Scientist: A phenylalanine on one of the target's strands sits where the binder's helix and a binder strand come together. The target is a DUF4286 domain-containing protein from Bacteroidota, and the binder is a 75-residue minibinder.

The target sequence is: MLIFNTTYLVENEFYPQWINWVQESLIPFMMSTAGFSEPQIAKVLSGESVKETSYSVQFKISDKNALNDWMRQYGEDFAKLCSANFGNHVLFFSTMLELINDDK

The starting binder is: GRAVIARYTIRQVPLDEDEDWPWLKYRLEAIVYDANGVRLEVVQDVYNPDDVSAWSPAKRRRFARAIIDYALSLQ

Predicted structure:
């Protein structure tokens, strides 16, 4: 089981619009595609500052082959969706984590 | 923990063999150094669709700090 993590560096003034976009656009998009489950939104505590704060939006996916298939089909649309609304007020990057003690 | 960061680099590296995604050419690697040039942290397998070489210095600094803060959150 993998976690597909996207970290967003959000200028604090834009947080209300960003969290609304996550809940109303990003999560519905990701859940409409095959493979992802269990969306989570978290603040990155080490990434909090006066001007901007980092947040993590994560999804579970079964394995690297499933993630590679998703990236081939939807990765460009995901990248466009993340880039479309906030310009440089919200920076982002994605990473992958492997769950070691997965009790599913 | 707080690391003293003197310098950072972000570079584009080739995707892995199984990452044959037609819309993306590179993944990113961020490397953080102290004042003595000792490597403090390496964050690999970072994905962003932009051409990093076209970023302003200010954008590169913000991006690098976000990657470093993420890496610290995993410790």
């Amino acid at each position: 089981m993998l976690i597909f993590n996207t970290t967003y560096l959000v200028e604090n003034e834009f947080y209300p619009q960003w969290i609304n976009w996550v809940q109303e656009s990003l999560i519905p998009f990701m859940m409409s595609t095959a493979g992802f489950s269990e969306p989570q939104i978290a603040k990155v505590l080490s990434g909090e500052s006066v001007k901007e704060t980092s947040y993590s939006v994560q999804f579970k996916i079964s394995d690297k082959n499933a993630l590679n298939d998703w990236m081939r089909q939807y990765g460009e649309d995901f990248a466009k969706l993340c880039s479309a609304n906030f310009g440089n007020h919200v920076l982002f990057f994605s990473t992958m984590l492997e769950l070691i003690n997965d009790d599913k | 923990g707080r690391a003293v960061i003197a310098r950072y680099t972000i570079r584009q590296v080739p995707l892995d063999e199984d990452e044959d995604w037609p819309w993306l050419k590179y993944r990113l690697e961020a490397i953080v150094y102290d004042a003595n040039g000792v490597r403090l942290e390496v964050v690999q397998d970072v994905y962003n669709p932009d051409d990093v070489s076209a970023w302003s210095p200010a954008k590169r600094r913000r991006f690098a700090r976000a990657i470093i803060d993420y890496a610290l959150s995993l410790q």

How is the interface arranged around that residue, F93?

Colleague: The binder's third strand pairs with the target strand carrying F93, and its helix lies across the neighbouring sheet. A binder loop of acidic residues and tryptophans meets the target's helical stretch from K64 to A79. These structures and binding effects are model predictions, so experiments might show something different. Each candidate is compared with the reference, the best design so far.

Scientist: What does D18H do in the binder's loop?

Colleague: It scores level with the reference. D18 forms a salt bridge with target K64 and hydrogen bonds with N68, whereas histidine only grazes N68. Binder E19 also pairs with K64, which may cushion the loss. D18 stays.

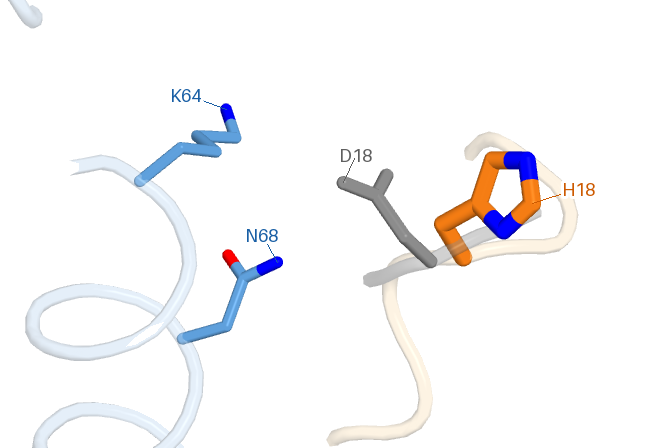
D18H near target K64 and N68, with the old side chain gray, the new one orange and target residues blue. The close-ups each come from a single predicted structure, whose polar contacts are dashed; the description keeps to bonds found in a majority of the models.

Scientist: And W23F, further along that loop?

Colleague: Predicted binding is about the same. Phenylalanine still rests against target M71, G75, E76 and A79, but lacks the ring NH that bonds to M71's backbone. Binder W21 gains a hydrogen bond to target N68 and leaves M96. Aromatic coverage seems to matter more than the lost bond, and W23 is retained.

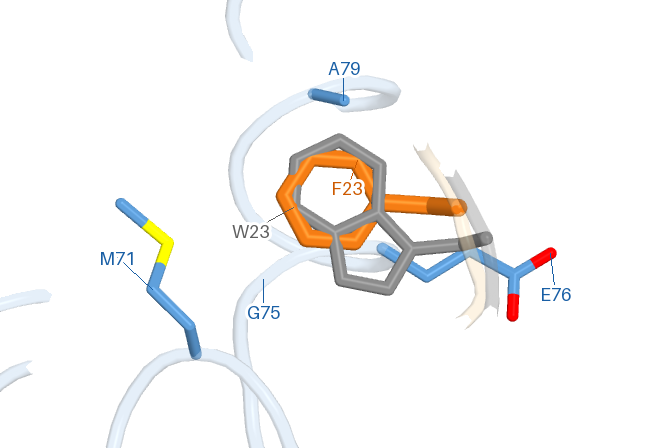
W23F with target M71, G75, E76 and A79.

Scientist: How does A66P fare in the binder's helix?

Colleague: It scores far below the reference and is dropped. Proline keeps alanine's contact with target L9 and adds F93, but binder D69 loses its backbone hydrogen bond and packing with target S46. Proline has no backbone NH to donate within a helix, so it probably distorts this one.

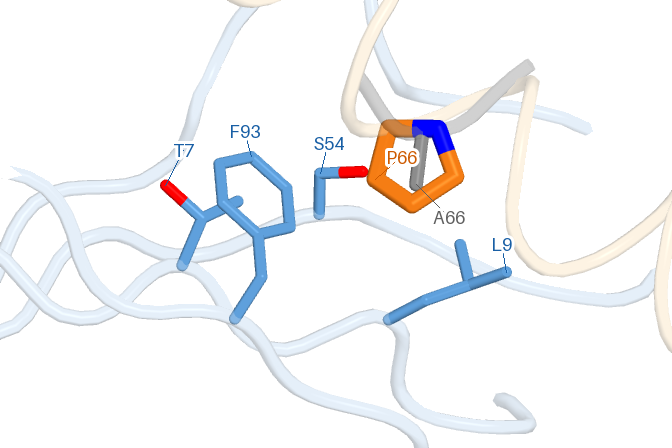
A66P with target T7, L9, S54 and F93.

Scientist: What about D45S, on the binder's third strand?

Colleague: The candidate is on a par with the reference, which stands. Aspartate only brushes target S94 and T95, and serine just T95, so there is little interaction to lose.

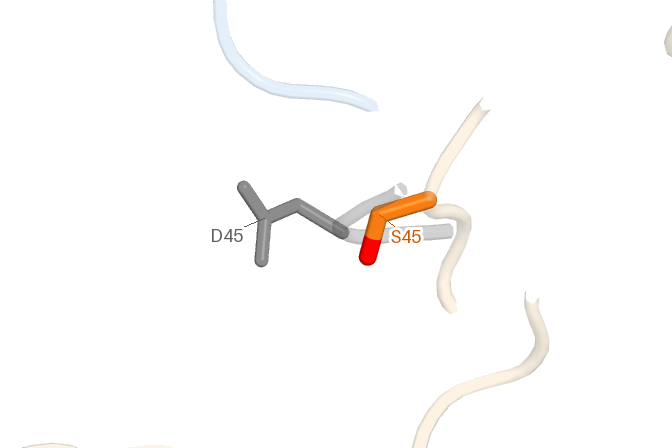
D45S, with no target residue close enough to be drawn.

Scientist: On the same strand, what comes of N48Y?

Colleague: No real change in binding is predicted. Asparagine hydrogen-bonds to the backbone of target F92, while tyrosine gives up that bond and leans against the residue instead. The exchange looks roughly even, and it isn't adopted.

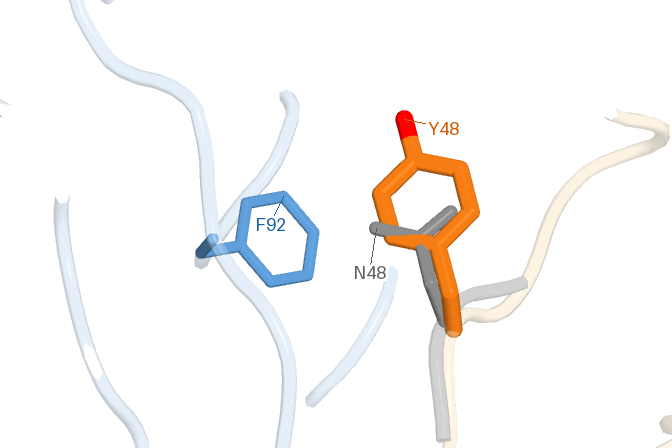
N48Y beside target F92.

Scientist: And N48H?

Colleague: That is predicted to boost binding, and it becomes the reference. Histidine keeps the hydrogen bond to target F92's backbone and also packs against F92, although binder W21 loses contact with target M96. Asparagine offers the bond and tyrosine the packing, so the likely advantage is a compact polar ring that supplies both.

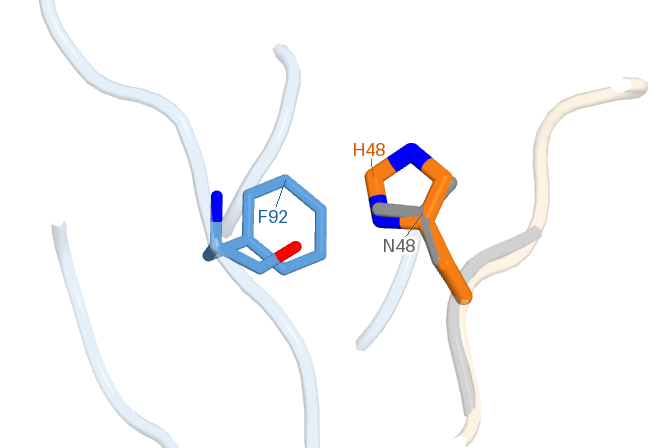
N48H beside target F92.

Scientist: With H48 in place, what does K59R do in the binder's helix?

Colleague: It ties with the reference, so K59 stays. Lysine touches target N88 and L91 and hydrogen-bonds to N88. Arginine keeps only L91, but binder R62 gains a hydrogen bond to N88, which may compensate.

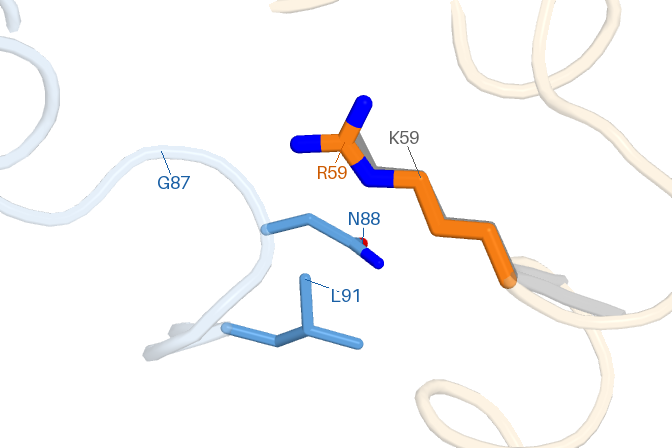
K59R with target G87, N88 and L91.

Scientist: How about V46I, on the binder's third strand?

Colleague: The two score alike. Both branched hydrophobic side chains lie against target F93, and isoleucine's extra carbon finds no new partner. Binder Y70 also loses contact with target N5. Valine appears sufficient and is kept.

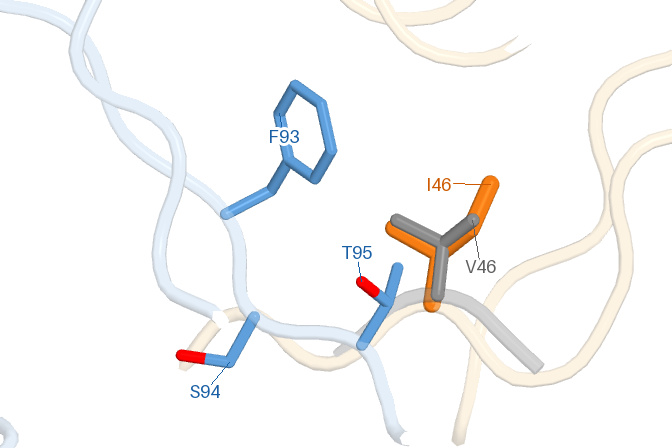
V46I with target F93, S94 and T95.

Scientist: Back in the binder's loop, what happens with D20E?

Colleague: Predicted binding holds steady. Aspartate makes a salt bridge with target R72, while the longer glutamate hardly meets it despite having the same charge. That suggests the bridge contributes little. D20 remains.

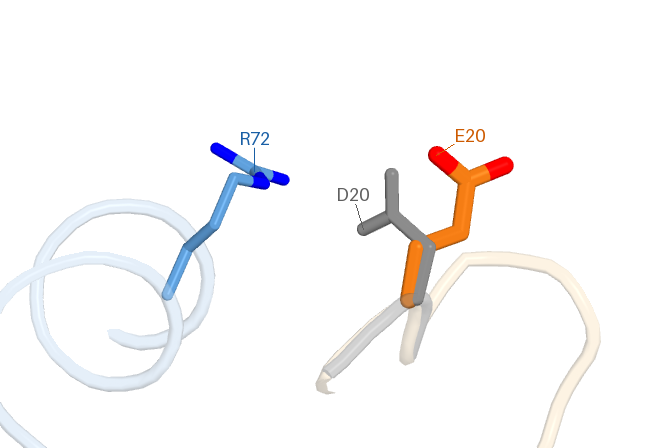
D20E near target R72.

Scientist: What does Y70W bring to the binder's helix?

Colleague: It scores even with the reference and isn't carried forward. Tyrosine covers target N5, F93 and T95 and hydrogen-bonds to T95. Tryptophan gives up that bond while spreading to T7 and L97. Elsewhere, binder D20 gains packing with target R72, but binder W21 loses that contact and its bond to N68's backbone, and binder D69 loses its bond to target S46. The wider coverage may be offset by those losses.

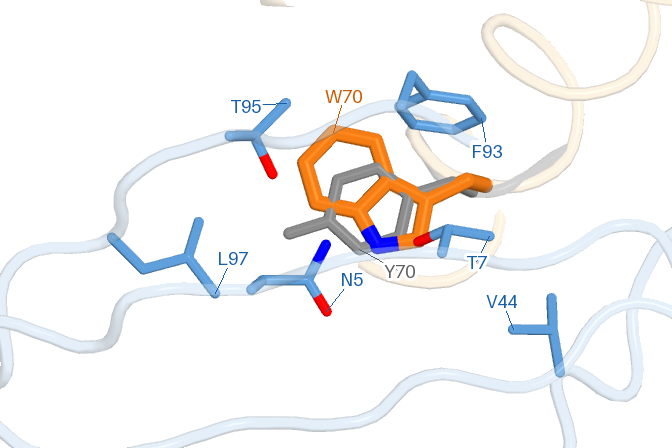
Y70W with target N5, T7, V44, F93, T95 and L97.

Scientist: And R2N, near the binder's N-terminus?

Colleague: Binding is predicted to be much the same, so R2 stays. Either side chain only skims target S46, and the positive charge seems to matter little at this edge.

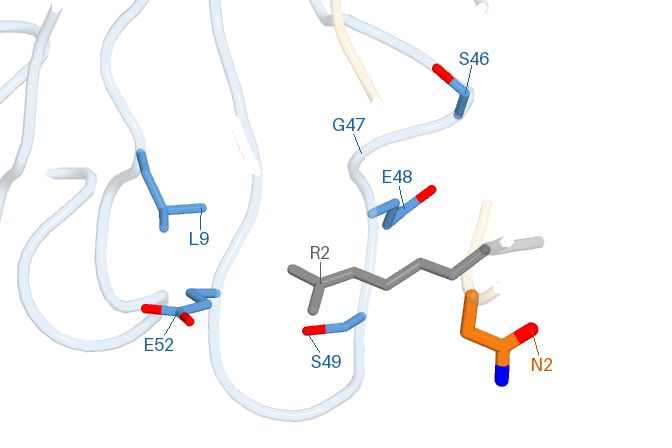
R2N with target L9, E52 and the loop from S46 to S49.

Scientist: How does A66Y compare, in the binder's helix?

Colleague: It scores about equal to the reference. Alanine touches only target L9, while tyrosine also reaches T7, Y8, S54 and F93 and hydrogen-bonds to the backbones of Y8 and L9. In the binder's loop, D16 and E19 gain contacts with target K64, and W21 trades target N68 and R72 for L67. The contacts don't explain why so much added surface brings no gain. A66 stays, but the room for tyrosine suggests that proline's trouble is backbone geometry rather than size.

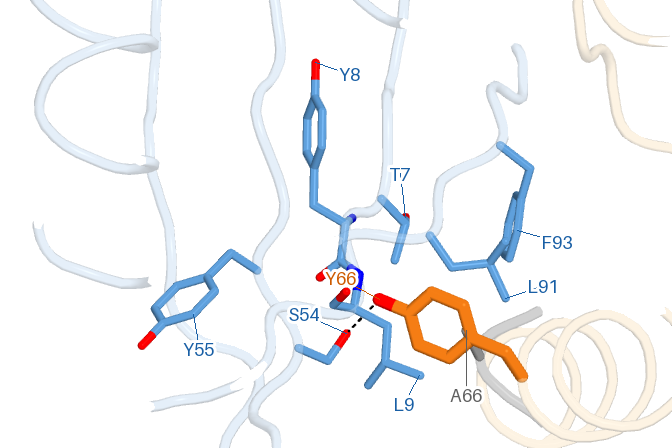
A66Y with target T7, Y8, L9, S54, Y55, L91 and F93.

Scientist: What about reversing a charge on that helix with D69R?

Colleague: Predicted binding hardly moves, and D69 is kept. The hydrogen bond to target S46 survives, as it uses the binder's backbone, though packing with S46 and G47 goes. Binder Y70 gains a bond to target N5, binder L74 leaves target L97, and binder W21 loses contacts with target N68 and R72. The charge itself seems unimportant.

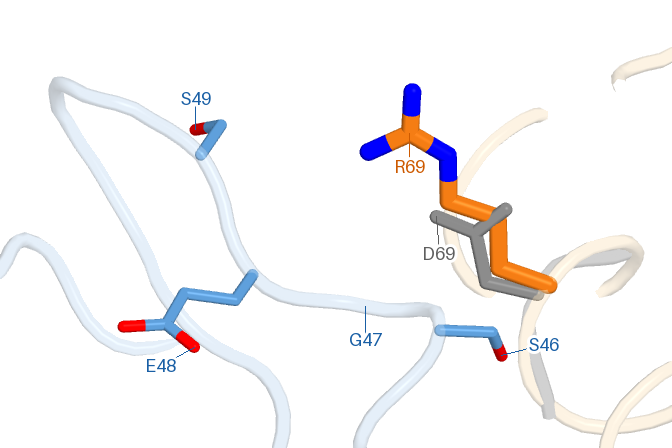
D69R with target S46, G47, E48 and S49.

Scientist: And F63Y, earlier in the helix?

Colleague: It matches the reference without replacing it. Phenylalanine sits against target F93, whereas tyrosine meets L91 and F92 and hydrogen-bonds to F92's backbone. Binder K59 loses target L91, and binder W21 regains target M96 but loses its bond to N68's backbone. This looks like one set of contacts exchanged for a comparable one.

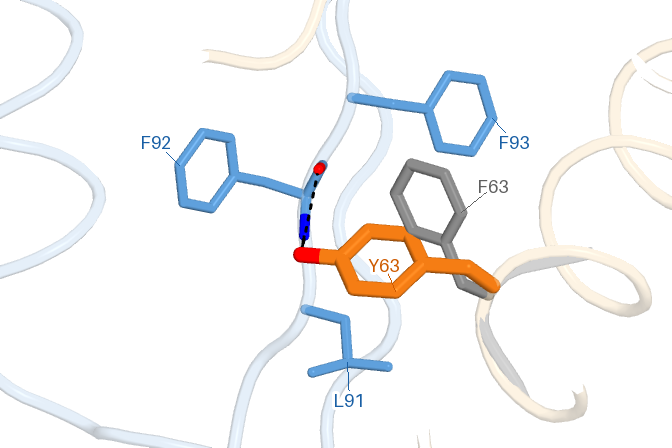
F63Y with target L91, F92 and F93.

Scientist: What does D45Y do on the binder's third strand?

Colleague: It also scores level. Like aspartate, tyrosine only grazes target S94 and T95, and it adds just a faint contact with M96. Acidic, small and aromatic side chains all fare alike, so the position is probably peripheral. D45 stays.

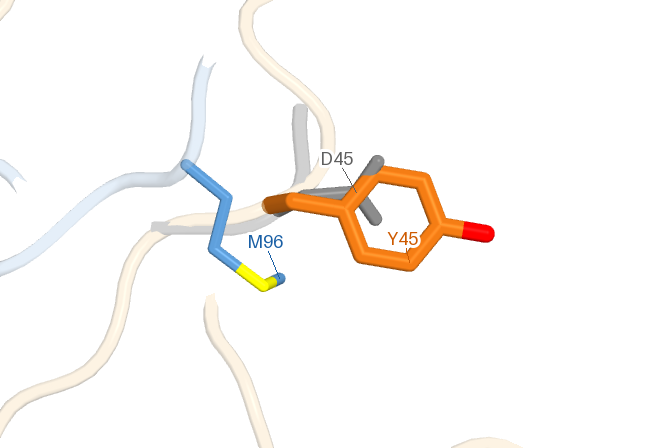
D45Y near target M96.

Scientist: How does Y70F turn out in the helix?

Colleague: It leaves predicted binding essentially unchanged. Without the hydroxyl, the ring keeps target N5 and F93 but loses both its bond and its packing with T95. Binder W21 again picks up target M96 and loses its bond to N68's backbone. Y70 remains, though the tryptophan and phenylalanine results both suggest its hydrogen bond is dispensable.

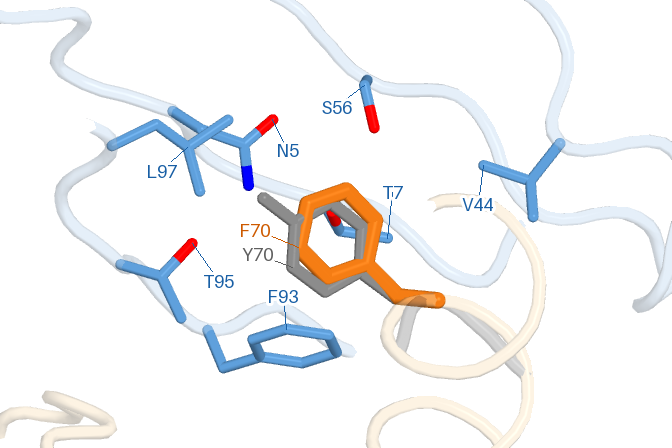
Y70F with target N5, T7, V44, S56, F93, T95 and L97.

Scientist: And D20K in the binder's loop?

Colleague: That candidate scores alongside the reference, which stands. The salt bridge to target R72 disappears, and lysine scarcely contacts it. A flexible side chain can probably avoid the like charge, and, as with glutamate, the bridge seems little missed.

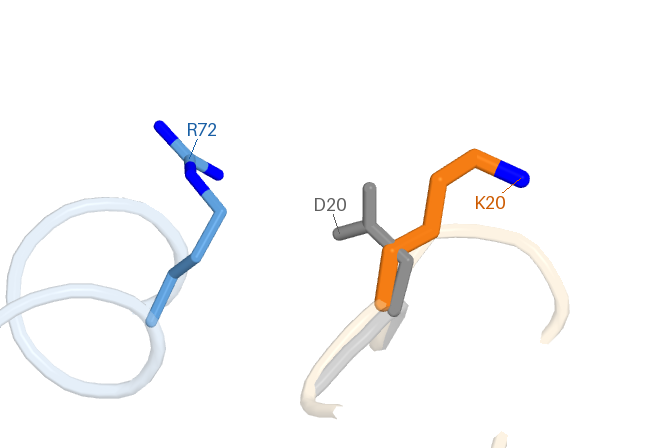
D20K near target R72.

Scientist: What about I10L, on the binder's first strand?

Colleague: It scores above the reference and takes its place. Neither side chain has a lasting contact with the target, and the differences appear in the binder's loop. D16 gains a salt bridge with target K64, E19 settles against K64, and D20 against R72, while W21 loses packing with target N68 and R72 and its bond to N68's backbone. Leucine may alter the binder's internal packing and so reposition the loop. A66Y produces similar shifts without a gain, however, so the contacts leave the cause unclear.

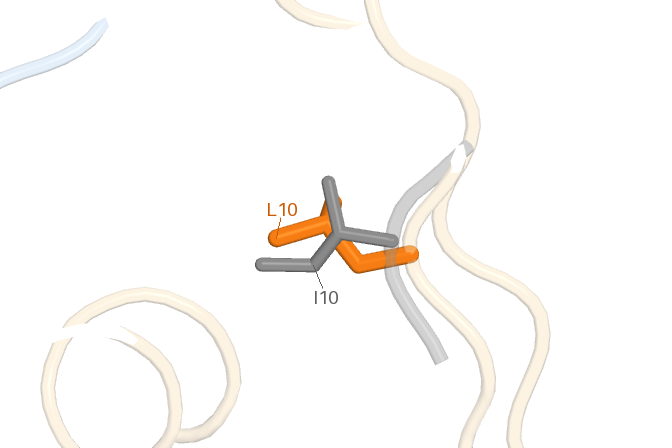
I10L, with no target residue close enough to be drawn.

Scientist: Which design is best overall?

Colleague: The one carrying N48H and I10L. It scores far above the starting binder, and its interface is predicted with confidence.

Its sequence is: GRAVIARYTLRQVPLDEDEDWPWLKYRLEAIVYDANGVRLEVVQDVYHPDDVSAWSPAKRRRFARAIIDYALSLQ

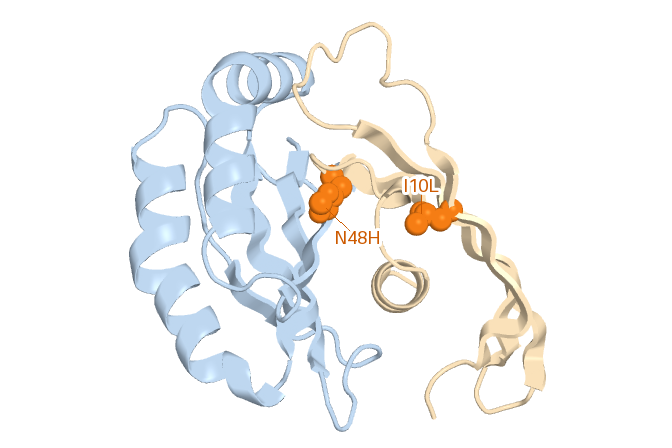
The final complex, with the target pale blue, the binder pale orange and the side chains changed by I10L and N48H as orange spheres.

Scientist: So what does this target want from a binder?

Colleague: The predictions favor hydrophobic cover around target F93, supplied by binder V46, F63, I67 and Y70, next to backbone pairing between binder Y47 and target S94. Either valine or isoleucine serves at 46, and the aromatic rings tried at 63 and 70 do equally well. At binder position 48 they favor histidine, which both bonds to and packs against target F92. Away from the interface, they prefer leucine to isoleucine at binder position 10.

In the final model, binder W21 and W23 set aromatic rings around target M71, the loop's acidic residues face target K64 and R72, and binder R62 pairs with target E11 and E52. W21, Y47, R62 and I67 are never edited, so their importance is inferred from contacts alone. The individual charges at binder positions 2, 18, 20, 45 and 69 appear optional, and extra bulk at 46, 66 or 70 brings no predicted gain. The thing to avoid is proline at 66, most likely because the helix needs a regular backbone to lie across the target's sheet.